A tryptophan in the middle of a greasy loop was the most distinctive residue of this site, on a target annotated as an apolipoprotein D and lipocalin family protein. The binder was a helical miniprotein of 71 residues. All structures and changes in binding described here came from a computer model, and none was measured.

Target: MKWLIPVLFCCLLSSFKLPNATVEKVDLSQYAGTWYSLYSIPSSYDKGSRETTGKYTWNKSGYYDVVTSYKKPGSEEVHAISSKVYQVPGTNNAQMKAQFLWPFKIDYWVIELASDYSYVVVGHPEHKFLFIMSRKKSIDRKLYSDIVARCEARGYDVSKLTCQNHKE

Starting binder: MSLYEVFYELIKDEEVMDLVIELMERLSFDEMQEIEKIIGNKVYEESKKNGIEAARKLLIYYLKEVLKAVQ

The predicted pose of the binder on its target:
Amino acid sequence: MKWLIPVLFCCLLSSFKLPNATVEKVDLSQYAGTWYSLYSIPSSYDKGSRETTGKYTWNKSGYYDVVTSYKKPGSEEVHAISSKVYQVPGTNNAQMKAQFLWPFKIDYWVIELASDYSYVVVGHPEHKFLFIMSRKKSIDRKLYSDIVARCEARGYDVSKLTCQNHKE
Amino acid sequence: MSLYEVFYELIKDEEVMDLVIELMERLSFDEMQEIEKIIGNKVYEESKKNGIEAARKLLIYYLKEVLKAVQ
């Protein structure tokens, strides 16, 4: 009984939960184009990157060609890497697979998407990363705060979020 | 160990991943995939013959040689 009380107390302190689930659908033509990476829980490979953008171009073979451009800490030199982003059948394009290096594919879940496609939140089924991306170099402070609260409610460790400032 | 499992272990090495990223900054996805095809079987066979550490050393050697060739 005493051990059940501490467990129940911890569960009750988690006052708000959301499923770690995707949006219902993604329109591929509206999703294409340039996304600015504003905040992220990065993967091990993009830690410390600055002014990161992704340009998503639809390939007629049925996937996005993505060019990720960025700067390294302490440098203004622009680097770019290319990848492919495939849609998972049966998910209304809300689940994708990102491939930077054969043979590895990384789960890419669209967990939030503005109705006007002005911002997107990309996560992972196991909470391994989180990307808050926008069509503009910034988002409203209230909007950011609300996004972060929902991501925490979905089980992401939002204390790990890092910010990228994009020069005008 | 399968080819996939061997490469999954090899890319955990920081020097390997630093070299891979540097190549990705110089090569397209398709060019990188062609390099992987050429190198991949040789590194995998090395892992079977002489173990994962020998495969890591061979992979680092090949990645450095490719970087010299594309610079």

The tryptophan was the target's W102, in a loop with F100, L101, P103 and F104. Binder helix 1 lay against P103 and F104. Helix 2 ran past the target's Y45, I81 and L101, and its E25 met Y70, K72 and H79. Helix 3 covered W102 and set F29 against the target's K84, Q99 and F100.

Each mutant was built on the best design so far, called the reference. Mutations always refer to the binder.

According to the prediction, the I11->T, E25->T, E36->R mutant bound worse than the starting reference. The binder took a different pose, with T25 against the target's P42, giving up glutamate's hydrogen bond to Y70 and salt bridge to K72. T11 still reached the target's loop, but R36 lost W102.

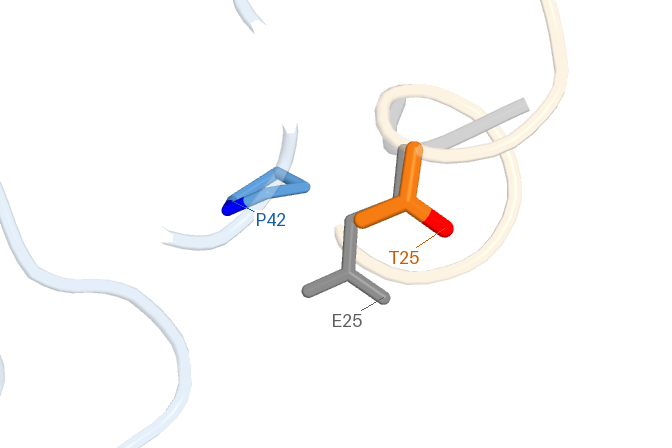
E25->T near the target's P42, with the old binder laid onto the new pose, the old side chain gray, the new one orange and the target blue. Here and below, any dashes link polar atoms that lie close in one sampled model; the text counts only contacts that most of the models share.

The E25->H, S28->N, D30->A mutant was dropped, with weaker predicted binding. None of the new residues held a steady contact, and the pose shifted. Both salt bridges, to the target's K72 and K84, were gone, which plausibly contributed.

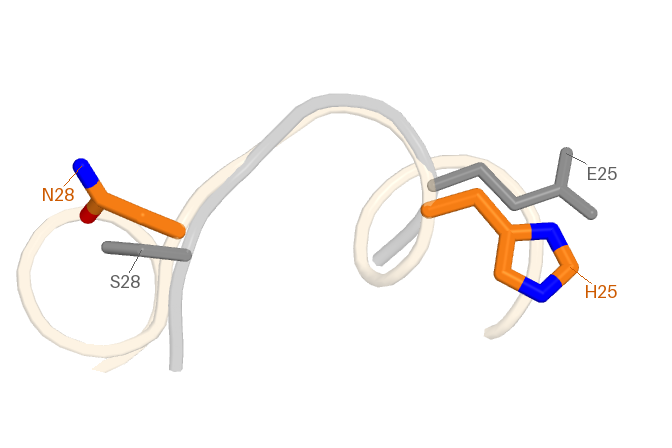
E25->H and S28->N, with the old binder laid onto the new pose and no target residue close enough to draw.

After M24->W, the modelled binder held on more loosely than the reference. Tryptophan kept methionine's packing on the target's I81 and F100, adding L101 and a hydrogen bond to the S82 backbone. However, binder F29 lost its own bond to S82 and its contact with F100, suggesting that the bulky ring crowded it.

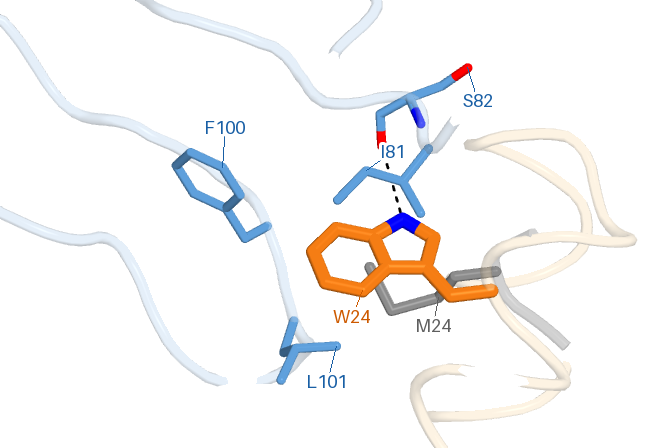
M24->W beside the target's I81, S82, F100 and L101.

Engineered into the reference, E25->Y, F29->Q and M32->V greatly loosened predicted binding. The model could not place this mutant reliably, so there were no new contacts to read. It lacked both the charge that had met the target's K72 and the ring that had lain on F100.

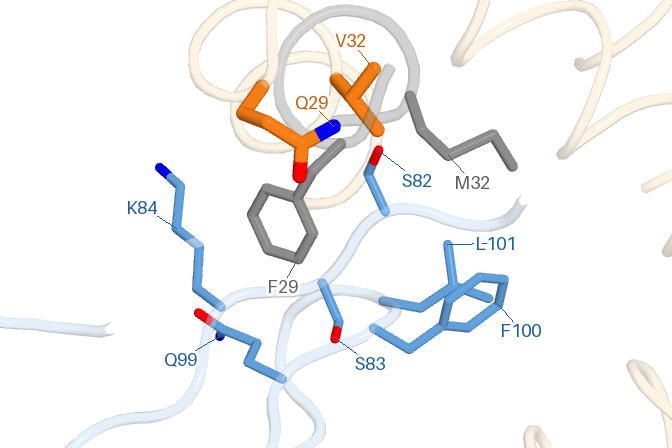
F29->Q and M32->V near the target's K84, Q99, F100 and L101.

The computed verdict on V20->I was beneficial, and this mutant became the reference. Both residues packed on the target's L101, but isoleucine's extra carbon probably filled the space better. Binder F29 also gained a contact with W102.

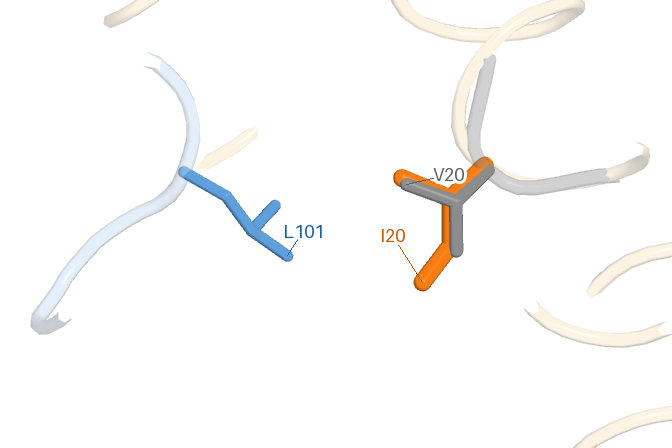
V20->I beside the target's L101.

The E25->S mutant was predicted to bind far worse than the reference, and its placement was uncertain. Glutamate had hydrogen-bonded to the target's Y70 and H79 and paired with K72. Serine, short and neutral, presumably could not bridge these three partners.

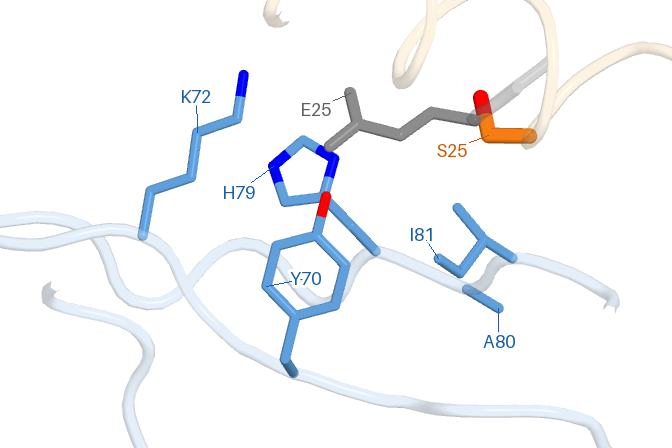
E25->S near the target's Y70, K72 and H79.

The S2->T, M32->F, Q33->N mutant was a keeper, with better predicted binding, and became the reference. Position 2 stayed clear of the target, F32 took over methionine's packing on L101, and the shorter N33 only grazed W102. Binder L3 and K37 now reached W102, while F29 gained S83 but lost W102 and its hydrogen bond to S82. A ring may have suited L101, but no mutant isolated that change.

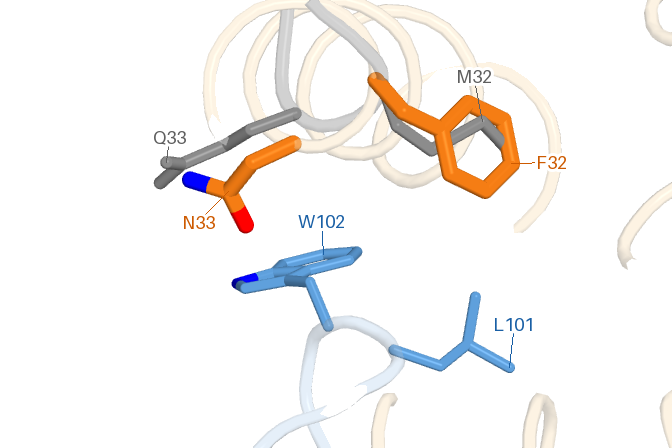
M32->F and Q33->N beside the target's L101 and W102.

With Y4->K, F29->L and F32->Y, the computed hold was far looser than the reference's. K4 only brushed the target's P103 and F104, where tyrosine had packed on F104, and L29 no longer reached Q99. Y32 stayed on L101 but brought a hydroxyl to a greasy surface. Any of these could have hurt.

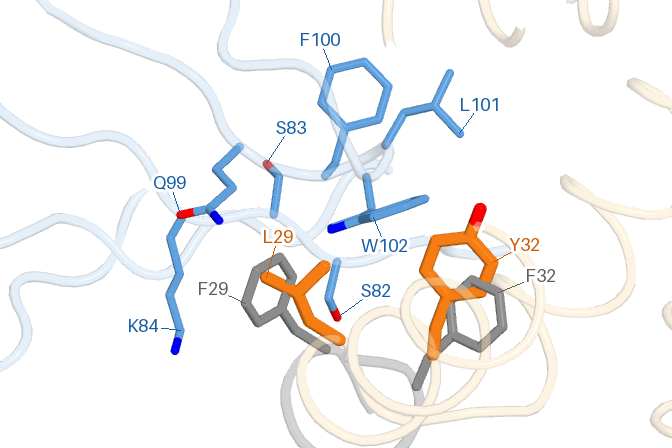
F29->L and F32->Y near the target's K84, Q99, F100 and L101.

Introducing Y4->W, F29->Y and E36->R sharply weakened predicted binding. W4 added the target's P103, Y29 kept phenylalanine's partners and hydrogen-bonded to Q99, and R36 traded L101 for a bond to the W102 backbone. These contacts did not explain so large a loss.

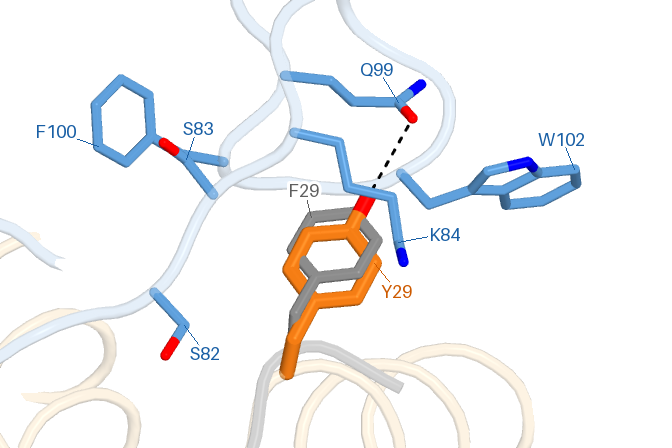
F29->Y among the target's S82, K84, Q99 and F100.

The model judged Y8->F inconsequential, and the reference stayed. With or without its hydroxyl, the ring made only glancing contact with the target's F104, so there was probably little to gain or lose.

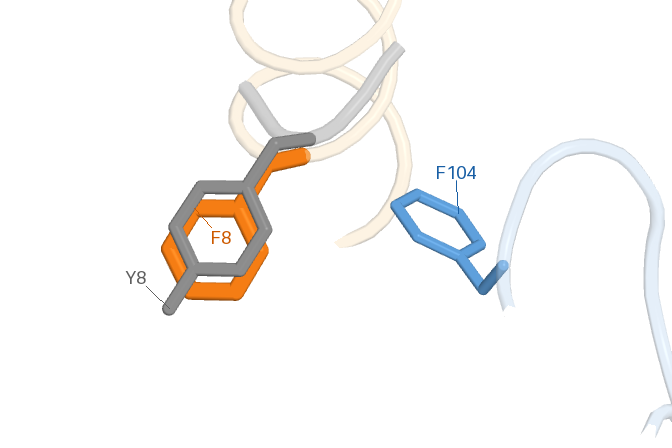
Y8->F near the target's F104.

By the prediction, the E25->D, F29->L, E36->W mutant bound far worse than the reference. Aspartate, the same charge on a shorter arm, kept the target's H79 and found the A80 backbone but lost Y70 and K72. L29 lost Q99 and F100. W36 added a hydrogen bond to the W102 backbone, apparently too little to compensate.

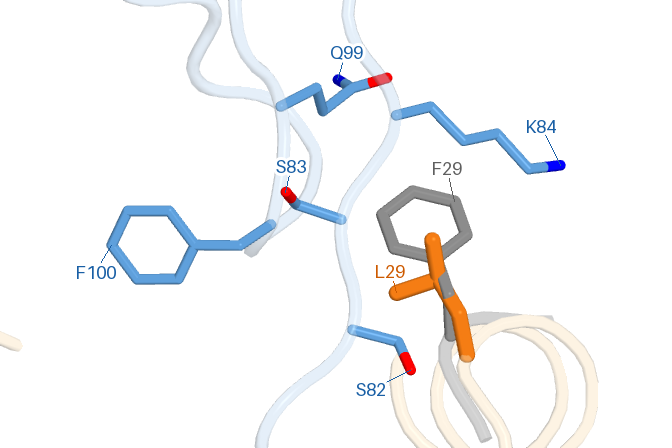
F29->L near the target's S82, K84, Q99 and F100.

The L3->V, Y4->W, Y8->F mutant was set aside, its predicted binding weaker. W4 spread from the target's F104 onto W102 and P103, and F8 packed more fully on F104. The shorter V3, though, let go of W102 and P103, and binder E36 lost W102, possibly outweighing those gains.

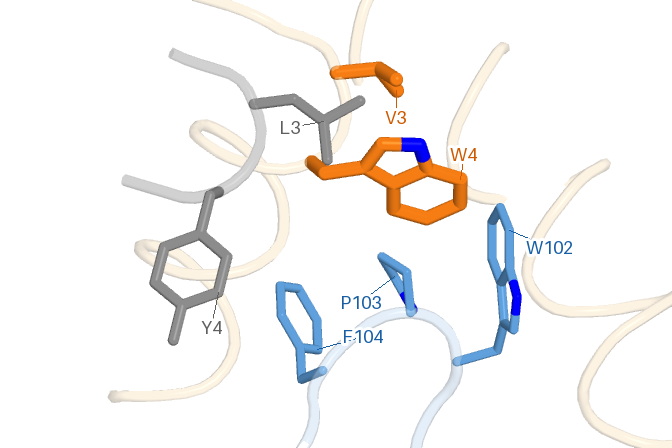
L3->V and Y4->W near the target's W102, P103 and F104.

After F7->M, Y8->F and E36->M, the modelled binder held on more tightly and became the reference. Flexible M7 reached the target's P103 as well as F104, and F8 settled onto F104. M36 lost W102 but replaced a charge beside L101 with a hydrophobic chain, while binder N33 packed on W102. Since Y8->F alone had been neutral, the gain probably needed at least one methionine.

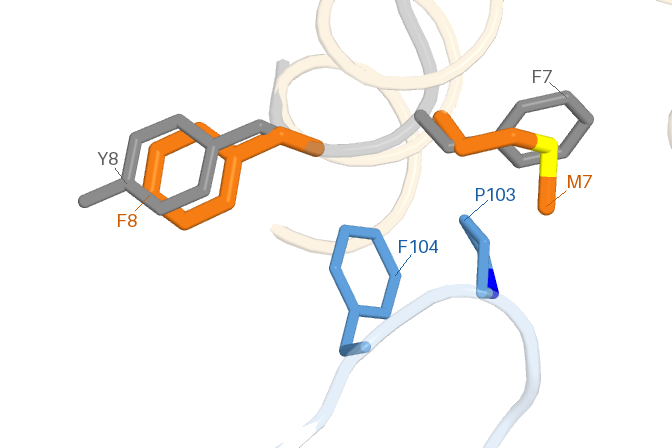
F7->M and Y8->F beside the target's P103 and F104.

Placed in the reference, D18->E preserved predicted binding and was not carried forward. Neither acid made lasting contact with the target. Binder I21 slipped off the target's Y45 at no apparent cost.

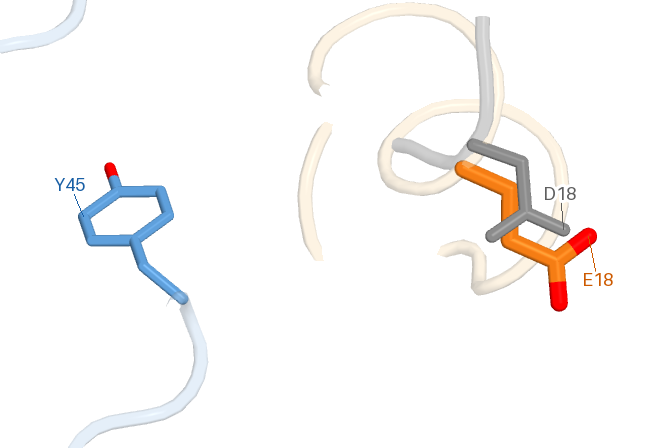
D18->E near the target's Y45.

The computed verdict on Y4->V, I20->P and F32->L was strongly detrimental. V4 still met the target's P103 and F104, and P20 and L32 still met L101. With the partners unchanged, the cause may have been smaller side chains covering less surface, or proline straining helix 2.

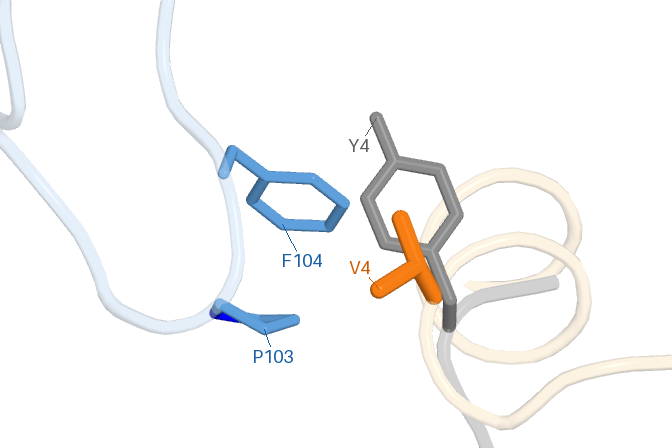
Y4->V beside the target's P103 and F104.

The Y4->K, M17->F, D18->E mutant was predicted to bind much like the reference, which stayed. K4 packed on the target's P103 and F104 as tyrosine had, presumably through its carbon chain. F17 replaced methionine on Y45, and E18 remained out of contact. This hinted that the earlier Y4->K mutant had suffered mainly at position 29 or 32.

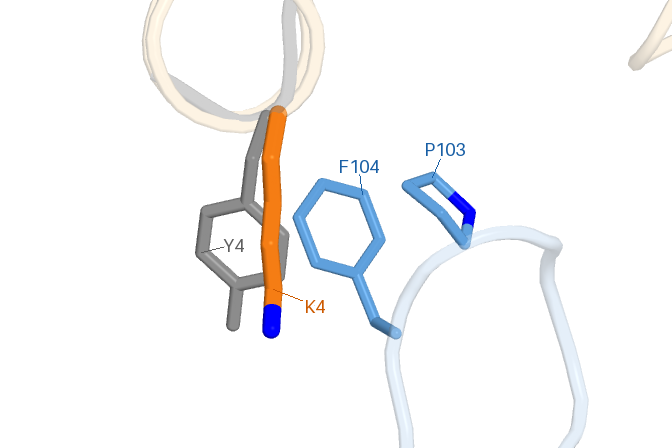
Y4->K beside the target's P103 and F104.

The M24->Y, E25->K, F29->W mutant was discarded, with far weaker predicted binding. Y24 and W29 each hydrogen-bonded to the target's backbone, at S82 and Q99, but both lost F100, and Y24 lost L101 too. K25 made none of glutamate's contacts, perhaps repelled by the target's K72.

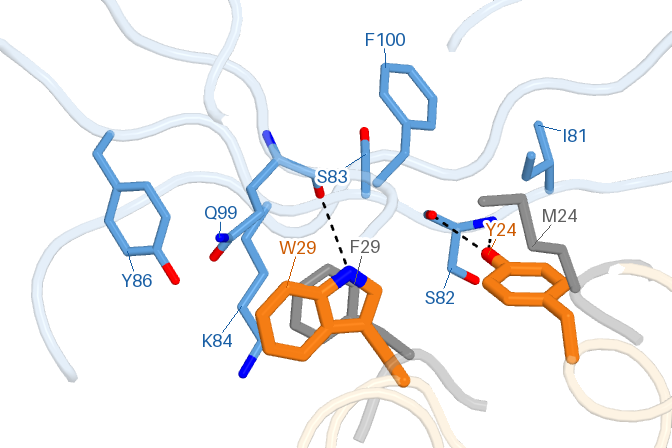
M24->Y and F29->W near the target's I81, S82, Q99 and F100.

After M7->L, the computed hold was about as tight as that of the reference, which was retained. Leucine kept methionine's contacts with the target's P103 and F104 and added W102. Either aliphatic chain seemed adequate here.

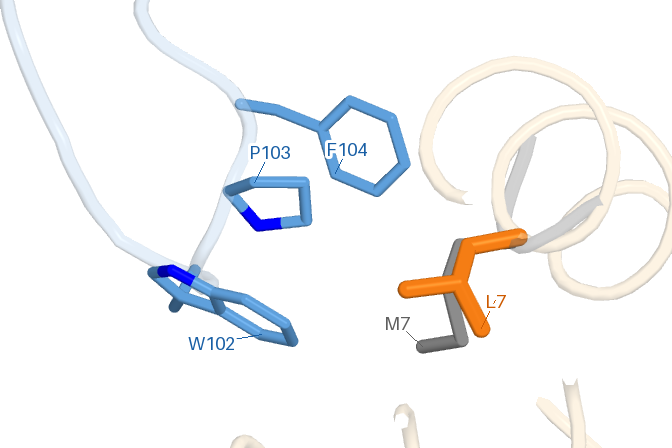
M7->L beside the target's W102, P103 and F104.

The best design overall therefore carried S2->T, F7->M, Y8->F, V20->I, M32->F, Q33->N and E36->M. It had a confidently modelled interface and was predicted to bind far better than the start.

Final binder: MTLYEVMFELIKDEEVMDLIIELMERLSFDEFNEIMKIIGNKVYEESKKNGIEAARKLLIYYLKEVLKAVQ

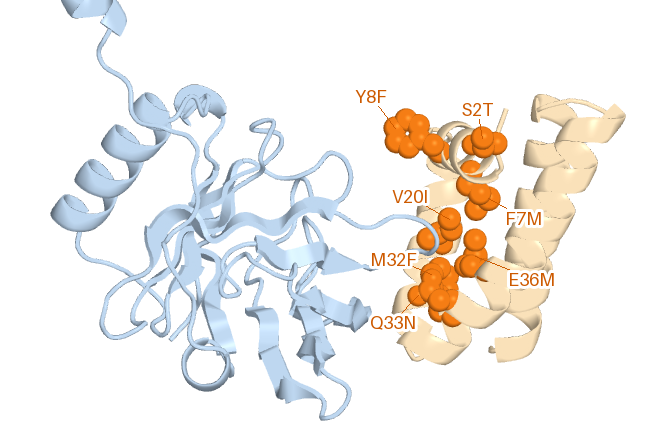
The final complex, with the target pale blue, the binder pale orange and side chains that differ from the start as orange spheres.

The predictions favored, first, hydrophobic cover for the target's loop. Binder I20, M24, F32 and M36 surrounded L101, while Y4, M7, F8 and I11 covered P103 and F104. L3, N33 and K37 flanked W102, with N33 also hydrogen-bonding to the loop's backbone. Positions 4, 7, 8, 17 and 18 accepted some variation.

They also favored glutamate at binder position 25, whose length and charge suited the target's Y70, K72 and H79, and phenylalanine at 29, lying across S82 to K84, Q99 and F100. Every mutant that replaced either fared worse, although F29 was never changed alone. Binder D30 kept its salt bridge to K84.

The changes to avoid were loss of E25 or F29, a bulky ring at 24 and, on weaker evidence, proline at 20 or arginine at 36. Extra hydrogen bonds repeatedly accompanied weaker predicted binding, so a new contact had to be weighed against whatever it displaced.